Designing an antibody Fv against a tail fiber assembly protein

An isoleucine stands out among the lysines and arginines on a helical face of the target, a tail fiber assembly protein from Enterobacterales. Every structure and every effect on binding described here is predicted by computation, and none is measured.

Target sequence: MRRTYTSDELTAQAEREKQSLLAEATKAISPLQDAVELGMATPEEESALKEWKIYRALLNRVDTSLGAAVVWPTPAASSAR

Starting Fv: VH: QVQLQQSGAELVRPGTSVKISCKASGYTFTNSFMGWVKQRPGHGLEWIGDIDPYDRTVNYNEKFKGKATLTADTSSSTAYMQLSSLTSEDSAVYFCATDGNNYAYWGQGTTLTVSS VL: DIQMTQSSSSFSVSLGDRTTITCKASEDVSKKVAWFQQKPGNAPRLLISGASTLQTGVPSRFSGSGSGKDYTLSITSLQTEDVATYYCQQSLRLTITFGGGTKLEIK

A model of the two together, with the target as the first chain:
Amino acid sequence: MRRTYTSDELTAQAEREKQSLLAEATKAISPLQDAVELGMATPEEESALKEWKIYRALLNRVDTSLGAAVVWPTPAASSAR
Amino acid sequence: QVQLQQSGAELVRPGTSVKISCKASGYTFTNSFMGWVKQRPGHGLEWIGDIDPYDRTVNYNEKFKGKATLTADTSSSTAYMQLSSLTSEDSAVYFCATDGNNYAYWGQGTTLTVSS
Amino acid sequence: DIQMTQSSSSFSVSLGDRTTITCKASEDVSKKVAWFQQKPGNAPRLLISGASTLQTGVPSRFSGSGSGKDYTLSITSLQTEDVATYYCQQSLRLTITFGGGTKLEIK
């Protein structure tokens, strides 16, 4: 039988997920930002950078107190393939 | 609610600099880009650049590199735009605008008049 | 940079009529298009994002459509408060660009 989680435990799980996704976004942004600053970015890299930063902004707005009902934004990595 | 309050109108001489402020409230300042837009009569809207207050990175319209400098102070939730070496071409209304998807929120505008 | 061209600088329309404002991008902008309304003395107001998503609080008589390089803003049943200048904007690239604007006036 699966354990039932409390509201506080579900909020904590959502917060951990949010922090993991934020870390992934920051990791993807760093090399793209470097390429832009060096004047080496392709048009596709510029657009990817913008999409990742938008995703990070949306992710920061997620209300984790919703626990299991959180609706997560779509990550830019799935868009950028 | 989200508000962007800009500093007041400026009347300045050519060759000087000016710093326009945009104080944000009603949202987490580091969660959205802050954009800056110039509007002259008859010239529509020109994008100057934006700053990401999360990491303070700036993207400039090439036309405004060397003219505009964008900064942000997270402790006061305030974005700044400095305009240097002012000429009459810099006389305009300047807006700040925010929201990570699109510019859903705008400041009231700051009128800059550069006159000899 | 991607240029956004609004071919008509002004229209005169009657109250209650339907009107369409067009915007052409110099490159495919993948629906990263917004539409803004601006009245004299005011900041621009976001109407449409993502080519077709109506901003909260914007009347349903406004709609947006398009893909690739070609985008439109439609206003049905024109009201007096719709007299304004309308701008398209692309946000696909880091450098954001606006169209030149289209002024709507009442006949």

That isoleucine is Ile54. Residues marked VH or VL belong to the antibody, and all others to the target. Numbering is sequential along each chain and follows no antibody scheme.

Variant 1. The mutations are VH Asn31 to Asp, VH Arg56 to Gly and VL Ser91 to Asp. The starting design has no reliably placed complex, so the old residues have no contacts to report. The variant is predicted to bind better and becomes the best design so far. VH Asp31 rests against Arg61, VL Asp91 makes a backbone hydrogen bond to Lys50, and VH Gly56 has no lasting contact. A more negative antibody may suit this basic surface, though no single mutation can be credited.

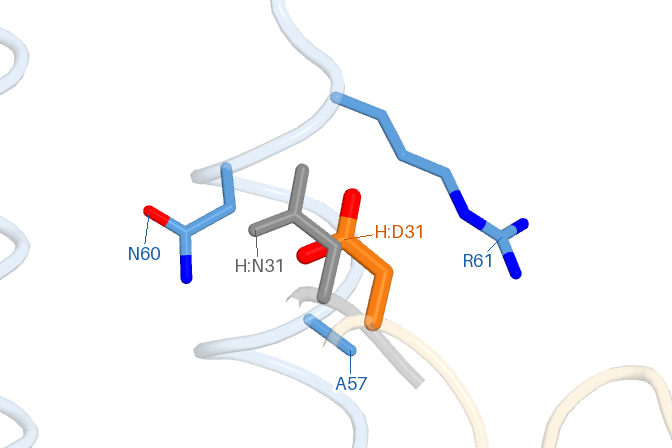
VH Asn31 to Asp near Ala57, Asn60 and Arg61, with the old side chain gray, the new one orange and target residues blue. In every panel, a dashed line is a polar contact in that particular model; the text follows the consensus of the predictions, so the two can differ.

Variant 2. This variant changes VH Tyr54 to Trp, VH Asn101 to Val and VL Leu94 to Asn. The tyrosine lies against Arg56, the asparagine against Lys50 and Ile54, and the leucine against Val36 and Glu46. It is predicted to bind far worse, and no dependable pose remains. A larger ring may crowd Arg56, or a polar side chain may cover Val36 poorly.

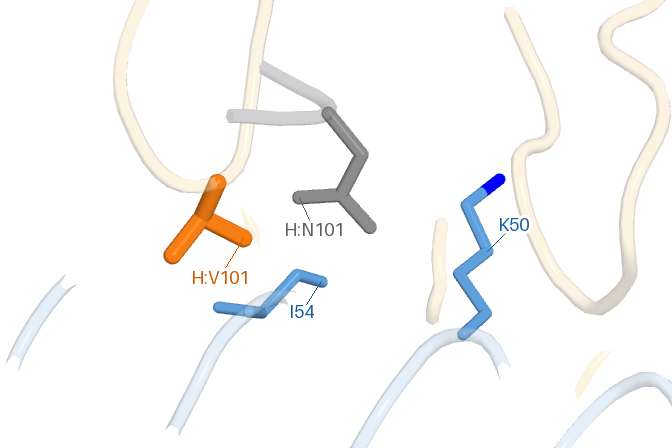
VH Asn101 to Val, overlaid on the earlier design's pose, with Lys50 and Ile54.

Variant 3. Next come VH Gly56 back to Arg, VH Gly100 to Leu and VL Arg93 to Gly. Neither glycine has a stable contact, while VL Arg93 touches Pro43 and Glu46 and makes a backbone hydrogen bond to Lys50. The predicted effect is positive, and all three mutations carry forward. VH Leu100, in CDR-H3, now nestles against Ile54, Leu58 and Arg61. VL Gly93 keeps the backbone bond, and VH Arg56 finds no steady partner. Covering the hydrophobic patch is a plausible source of the gain, but so is removing a positive charge near Lys50.

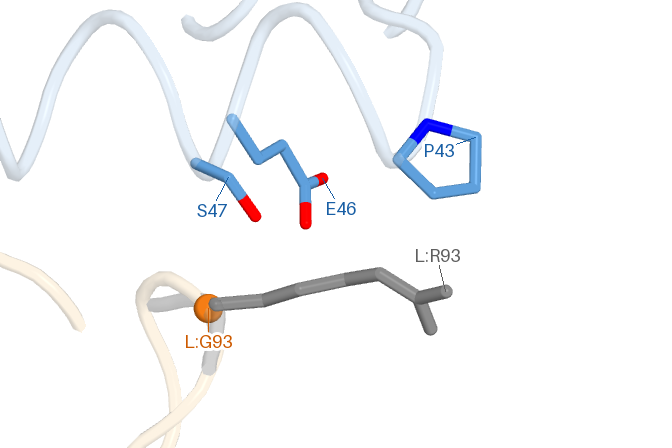
VL Arg93 to Gly beside Pro43, Glu46 and Ser47.

Variant 4. VH Tyr54 to Trp is paired with VL Leu94 to Glu. The tyrosine contacts Arg56, and the leucine now sits among Val36, Glu46, Leu49 and Lys50. The pair is predicted to diminish binding sharply, leaving the complex unresolved. Glutamate would bring charge into a partly hydrophobic pocket next to Glu46, although the tryptophan could also be responsible.

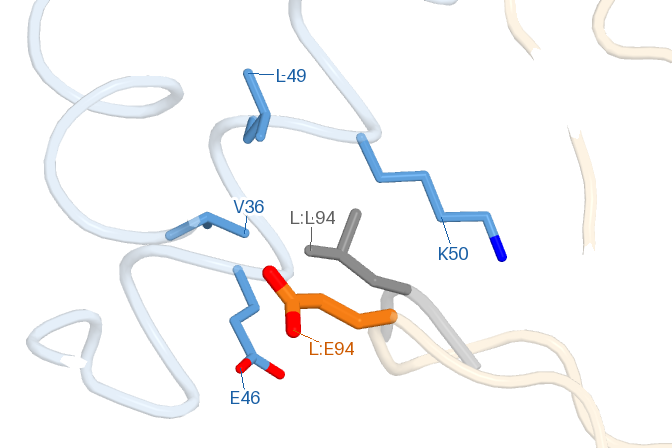
VL Leu94 to Glu, set on the earlier design's pose, with Val36, Glu46, Leu49 and Lys50.

Variant 5. CDR-L3 takes VL Asp91 to Glu, VL Leu92 to Gln and VL Leu94 to Glu. VL Asp91 has the backbone bond to Lys50, VL Leu92 grazes Ser47 and Lys50, and VL Leu94 occupies the Val36 pocket. This is expected to be a much weaker binder, with no trustworthy placement. The loss occurs with VH Tyr54 intact, which adds to the suspicion that VL position 94 suits glutamate poorly, without proving it.

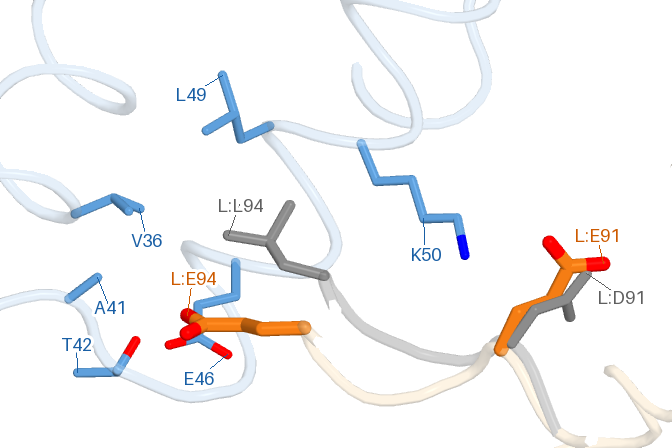
VL Leu94 to Glu and VL Asp91 to Glu, overlaid on the earlier design's pose, near Val36, Glu46, Leu49 and Lys50.

Variant 6. The mutations are VH Ser32 to Asn, VH Asp55 to Tyr and VH Leu100 to Phe. The serine brushes Arg61, the aspartate forms salt bridges with Lys53 and Arg56, and the leucine covers Ile54, Leu58 and Arg61. The predicted effect is strongly negative, and the pose becomes uncertain. Tyrosine cannot replace the charge pairing, and phenylalanine may fit the hydrophobic patch less well.

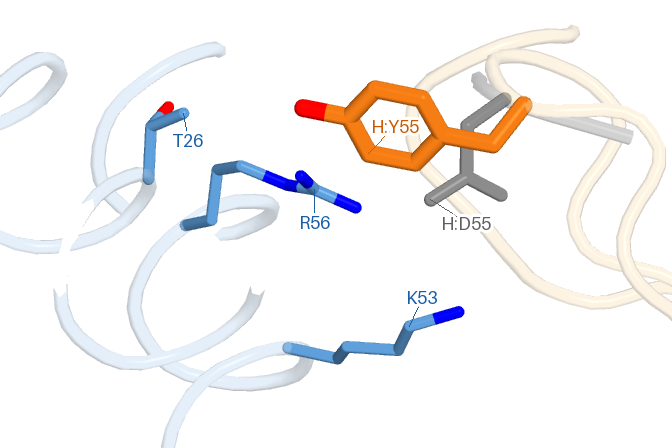
VH Asp55 to Tyr, set on the earlier design's pose, with Thr26, Lys53 and Arg56.

Variant 7. This variant combines VH Asp31 to Leu, VH Asp52 to Trp and VH Asp55 to Tyr. The first aspartate touches Arg61 and makes a backbone bond to it, and the other two each form salt bridges with Lys53 and Arg56. It is predicted to bind far more weakly, with no settled binding mode. Bulky neutral groups probably leave those basic residues without adequate partners.

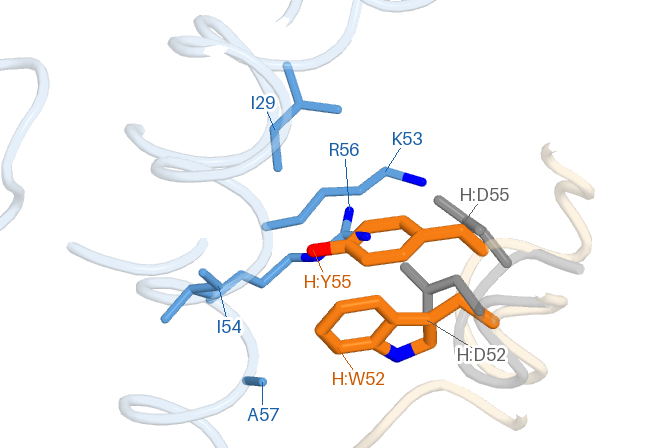
VH Asp55 to Tyr and VH Asp52 to Trp, overlaid on the earlier design's pose, near Lys53, Ile54, Arg56 and Ala57.

Variant 8. CDR-H2 receives VH Asp55 to Ile and VH Thr57 to Ser. The aspartate pairs with Lys53 and Arg56, while the threonine leans on Gln33 and hydrogen bonds to Lys53. The variant is predicted to bind much worse and cannot be placed reliably. Serine retains a hydroxyl, so the lost charge is the likelier cause.

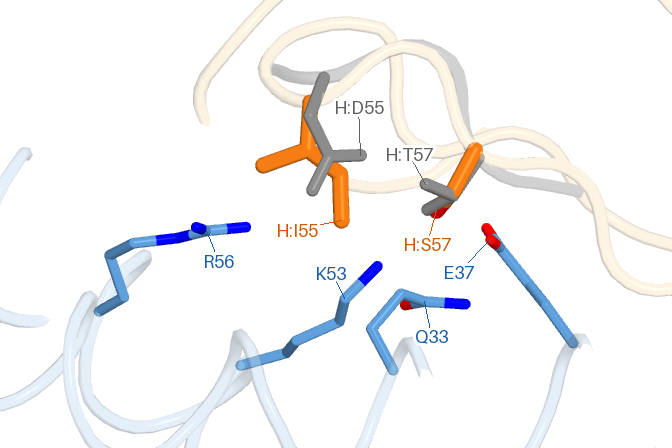
VH Asp55 to Ile and VH Thr57 to Ser, set on the earlier design's pose, with Gln33, Glu37, Lys53 and Arg56.

Variant 9. VH Asn102 to Ser and VL Ser30 to Gly alter two residues with no persistent target contact. Together they are predicted to boost binding, giving a new best design so far. Neither new residue gains a steady contact. Elsewhere, VH Phe33 comes against Ile54 and VH Leu100 extends to Ala57, while VH Asn101 leaves Lys50. The loops may settle better around the hydrophobic patch, but any such effect is indirect.

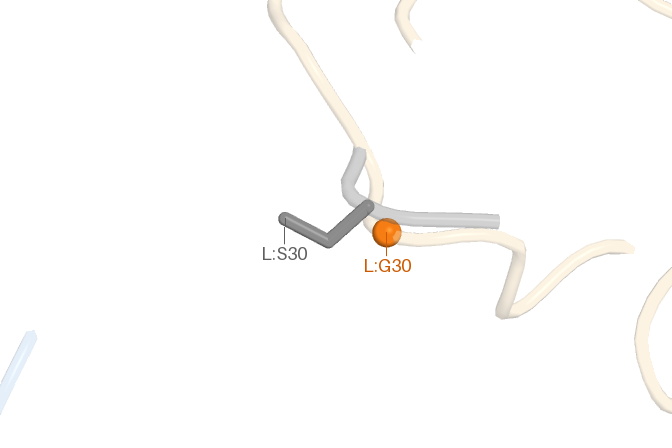
VL Ser30 to Gly, with no target residue near enough to be drawn.

Variant 10. The mutations are VH Tyr54 to Ser, at the Arg56 contact, and VL Leu94 to Phe, in the pocket of Val36, Glu46, Leu49 and Lys50. A much weaker binder is expected, and the pose is no longer dependable. Serine gives up the ring that lies against Arg56, and phenylalanine, though hydrophobic, may be the wrong shape for the pocket.

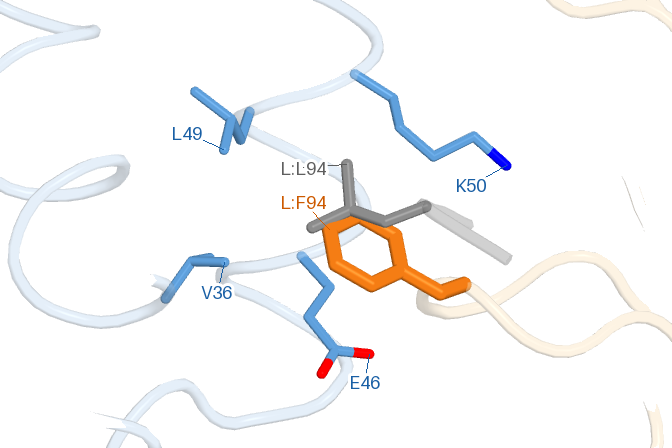
VL Leu94 to Phe among Val36, Glu46, Leu49 and Lys50.

Variant 11. VH Asp99 to Asn comes with VL Leu92 to Asn. The aspartate forms a salt bridge with Arg61, and the leucine only skims Ser47 and Lys50. The predicted effect is large and negative, with no clear pose. Asparagine keeps the shape of aspartate but not its charge, which points to the salt bridge. However, both variants that replace VL Leu92 fare badly, so it may matter more than its contacts suggest.

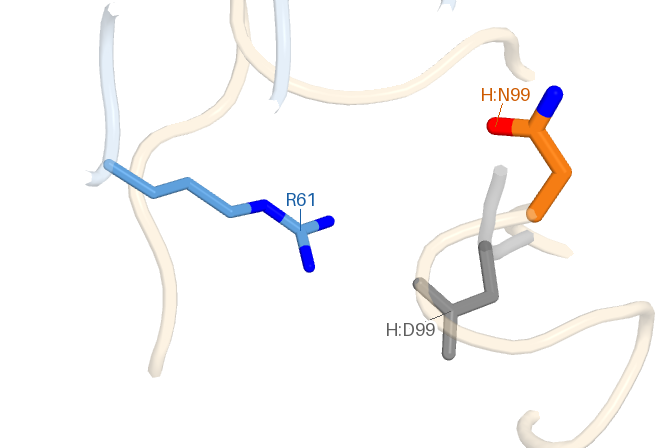
VH Asp99 to Asn, overlaid on the earlier design's pose, beside Arg61.

Variant 12. Here the mutations are VH Ser32 to Asp and VH Asp52 to Ala. The serine now hydrogen bonds to Arg61, and the aspartate pairs with Lys53 and Arg56. The variant is predicted to bind far worse, and its placement is unresolved. Net charge is unchanged, so the location of the carboxylate appears to matter. Alanine adds no bulk, making lost salt bridges a reasonable explanation, though VH Asp32 may contribute.

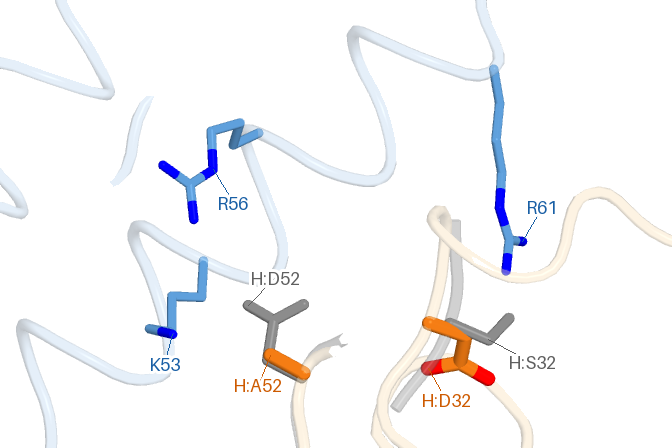
VH Ser32 to Asp and VH Asp52 to Ala, set on the earlier design's pose, with Lys53, Arg56 and Arg61.

Variant 13. VH Asp31 to Asn and VL Asp91 to Ser restore two starting residues. The aspartates make backbone bonds to Arg61 and Lys50 respectively, and VH Asp31 also rests on Arg61. This variant is predicted to bind more tightly, and both reversions are kept. The backbone bonds survive and VH Asn31 adds contact with Asn60, although VH Ser32 loses its bond to Arg61. Neither aspartate formed a salt bridge, which may be why their charges are dispensable here.

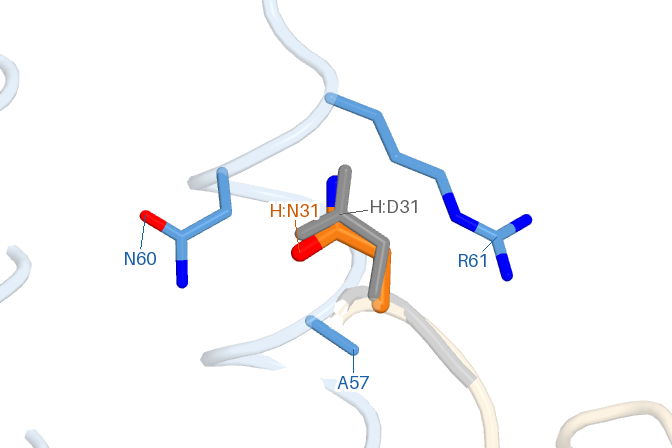
VH Asp31 to Asn near Ala57, Asn60 and Arg61.

Variant 14. VH Asn31 to Asp is tried with VL Ile96 to Val. The asparagine contacts Asn60 and Arg61, with a backbone bond to the latter, and the isoleucine lightly touches Lys50. Predicted binding is essentially unchanged, so the best design so far stands. VH Asp31 keeps the Arg61 contacts but not Asn60, and VL Val96 still grazes Lys50. Both positions seem to tolerate these conservative changes.

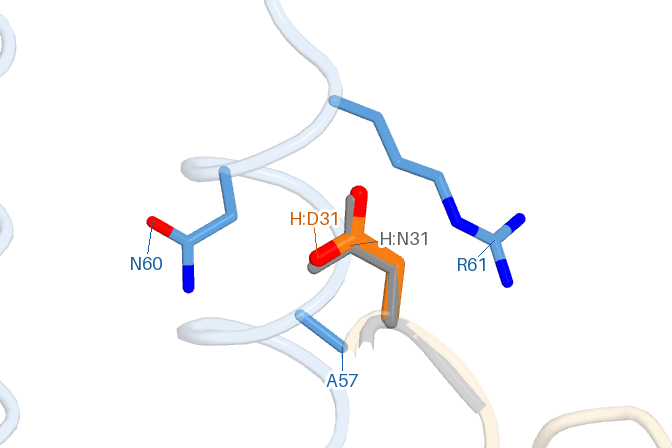
VH Asn31 to Asp alongside Ala57, Asn60 and Arg61.

Variant 15. The mutations are VH Asn31 to Asp, VH Tyr54 to Phe and VL Thr53 to Ile. The asparagine lies against Asn60 and Arg61, the tyrosine contacts Arg56, and the threonine has no stable partner. The set is predicted to diminish binding greatly. The antibody shifts, with VH Asp31 just reaching Gln19 and Asn60, VH Phe54 meeting Thr26 and Arg56, and VL Ile53 meeting Leu66. VH Thr57 loses Gln33, and VL Leu94 loses Leu49 and Lys50. Since variant 14 tolerates VH Asp31, the missing tyrosine hydroxyl or the new hydrophobic contact more likely drives the shift.

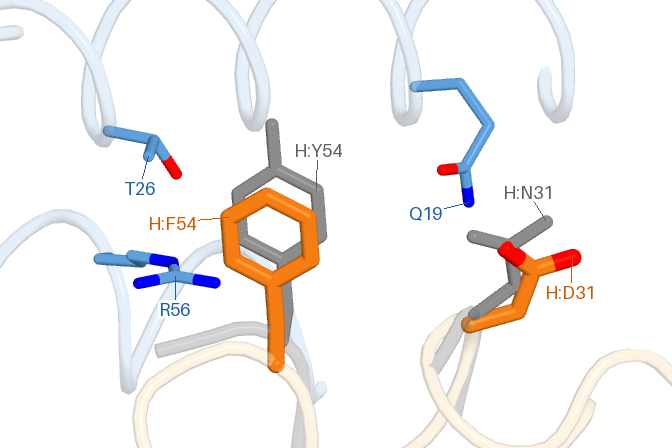
VH Asn31 to Asp and VH Tyr54 to Phe, with the old binder overlaid on the new pose, near Gln19, Thr26 and Arg56.

Variant 16. VH Asn31 to Arg, at the contact with Asn60 and Arg61, accompanies VL Leu94 to His, in the Val36 pocket. The variant is predicted to bind far more weakly and has no reliable pose. Arginine may be repelled by Arg61, and histidine puts a polar ring where an aliphatic side chain fitted.

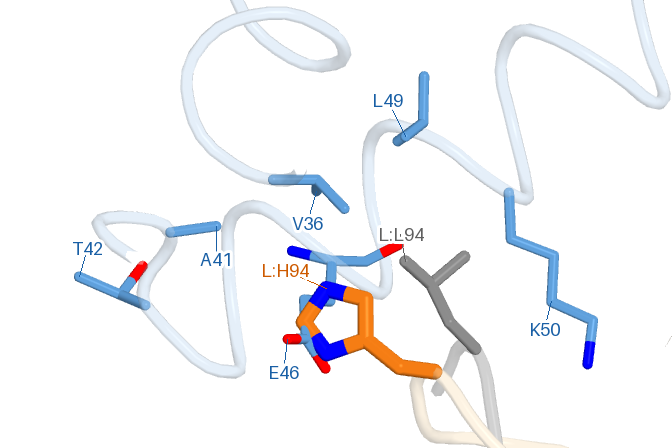
VL Leu94 to His, set on the earlier design's pose, near Val36, Glu46, Leu49 and Lys50.

The best design overall is variant 13, which has a confidently modelled interface and is predicted to bind far better than the start. Its net mutations are VH Gly100 to Leu, VH Asn102 to Ser, VL Ser30 to Gly and VL Arg93 to Gly.

Final Fv: VH: QVQLQQSGAELVRPGTSVKISCKASGYTFTNSFMGWVKQRPGHGLEWIGDIDPYDRTVNYNEKFKGKATLTADTSSSTAYMQLSSLTSEDSAVYFCATDLNSYAYWGQGTTLTVSS VL: DIQMTQSSSSFSVSLGDRTTITCKASEDVGKKVAWFQQKPGNAPRLLISGASTLQTGVPSRFSGSGSGKDYTLSITSLQTEDVATYYCQQSLGLTITFGGGTKLEIK

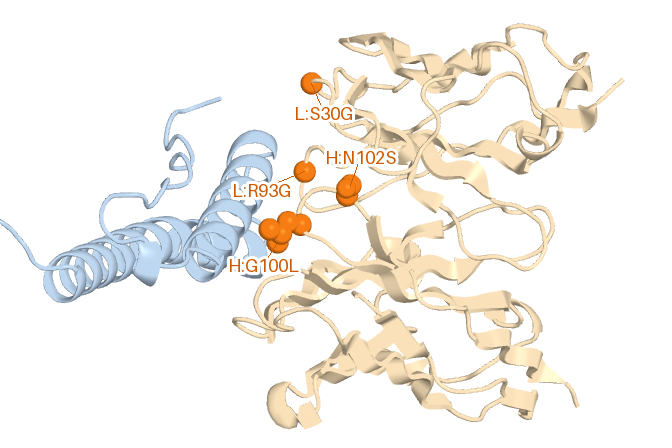
The whole final complex, with the target pale blue, the binder pale orange and side chains that differ from the start as orange spheres.

The predictions favor hydrophobic cover for Ile54 with well-placed acids around it. VH Leu100 covers Ile54, Ala57 and Leu58, and VH Phe33 lies against Lys53 and Ile54. VH Asp52 and VH Asp55 pair with Lys53 and Arg56, supported by VH Tyr54 and VH Thr57, while VH Asp99 pairs with Arg61. VH position 31 accepts Asn or Asp. In CDR-L3, VL Leu94 fills the pocket at Val36 and Leu49, and VL Ser91, VL Leu92 and VL Gly93 make backbone bonds to Lys50 or Ser47, with no need for an acid at VL position 91.

The predictions disfavor neutralizing any of the salt-bridging aspartates, replacing VH Tyr54, or putting polar, charged or aromatic side chains at VL position 94. Every variant changes several residues at once, so these preferences are inferences, best supported at VH position 55 and VL position 94.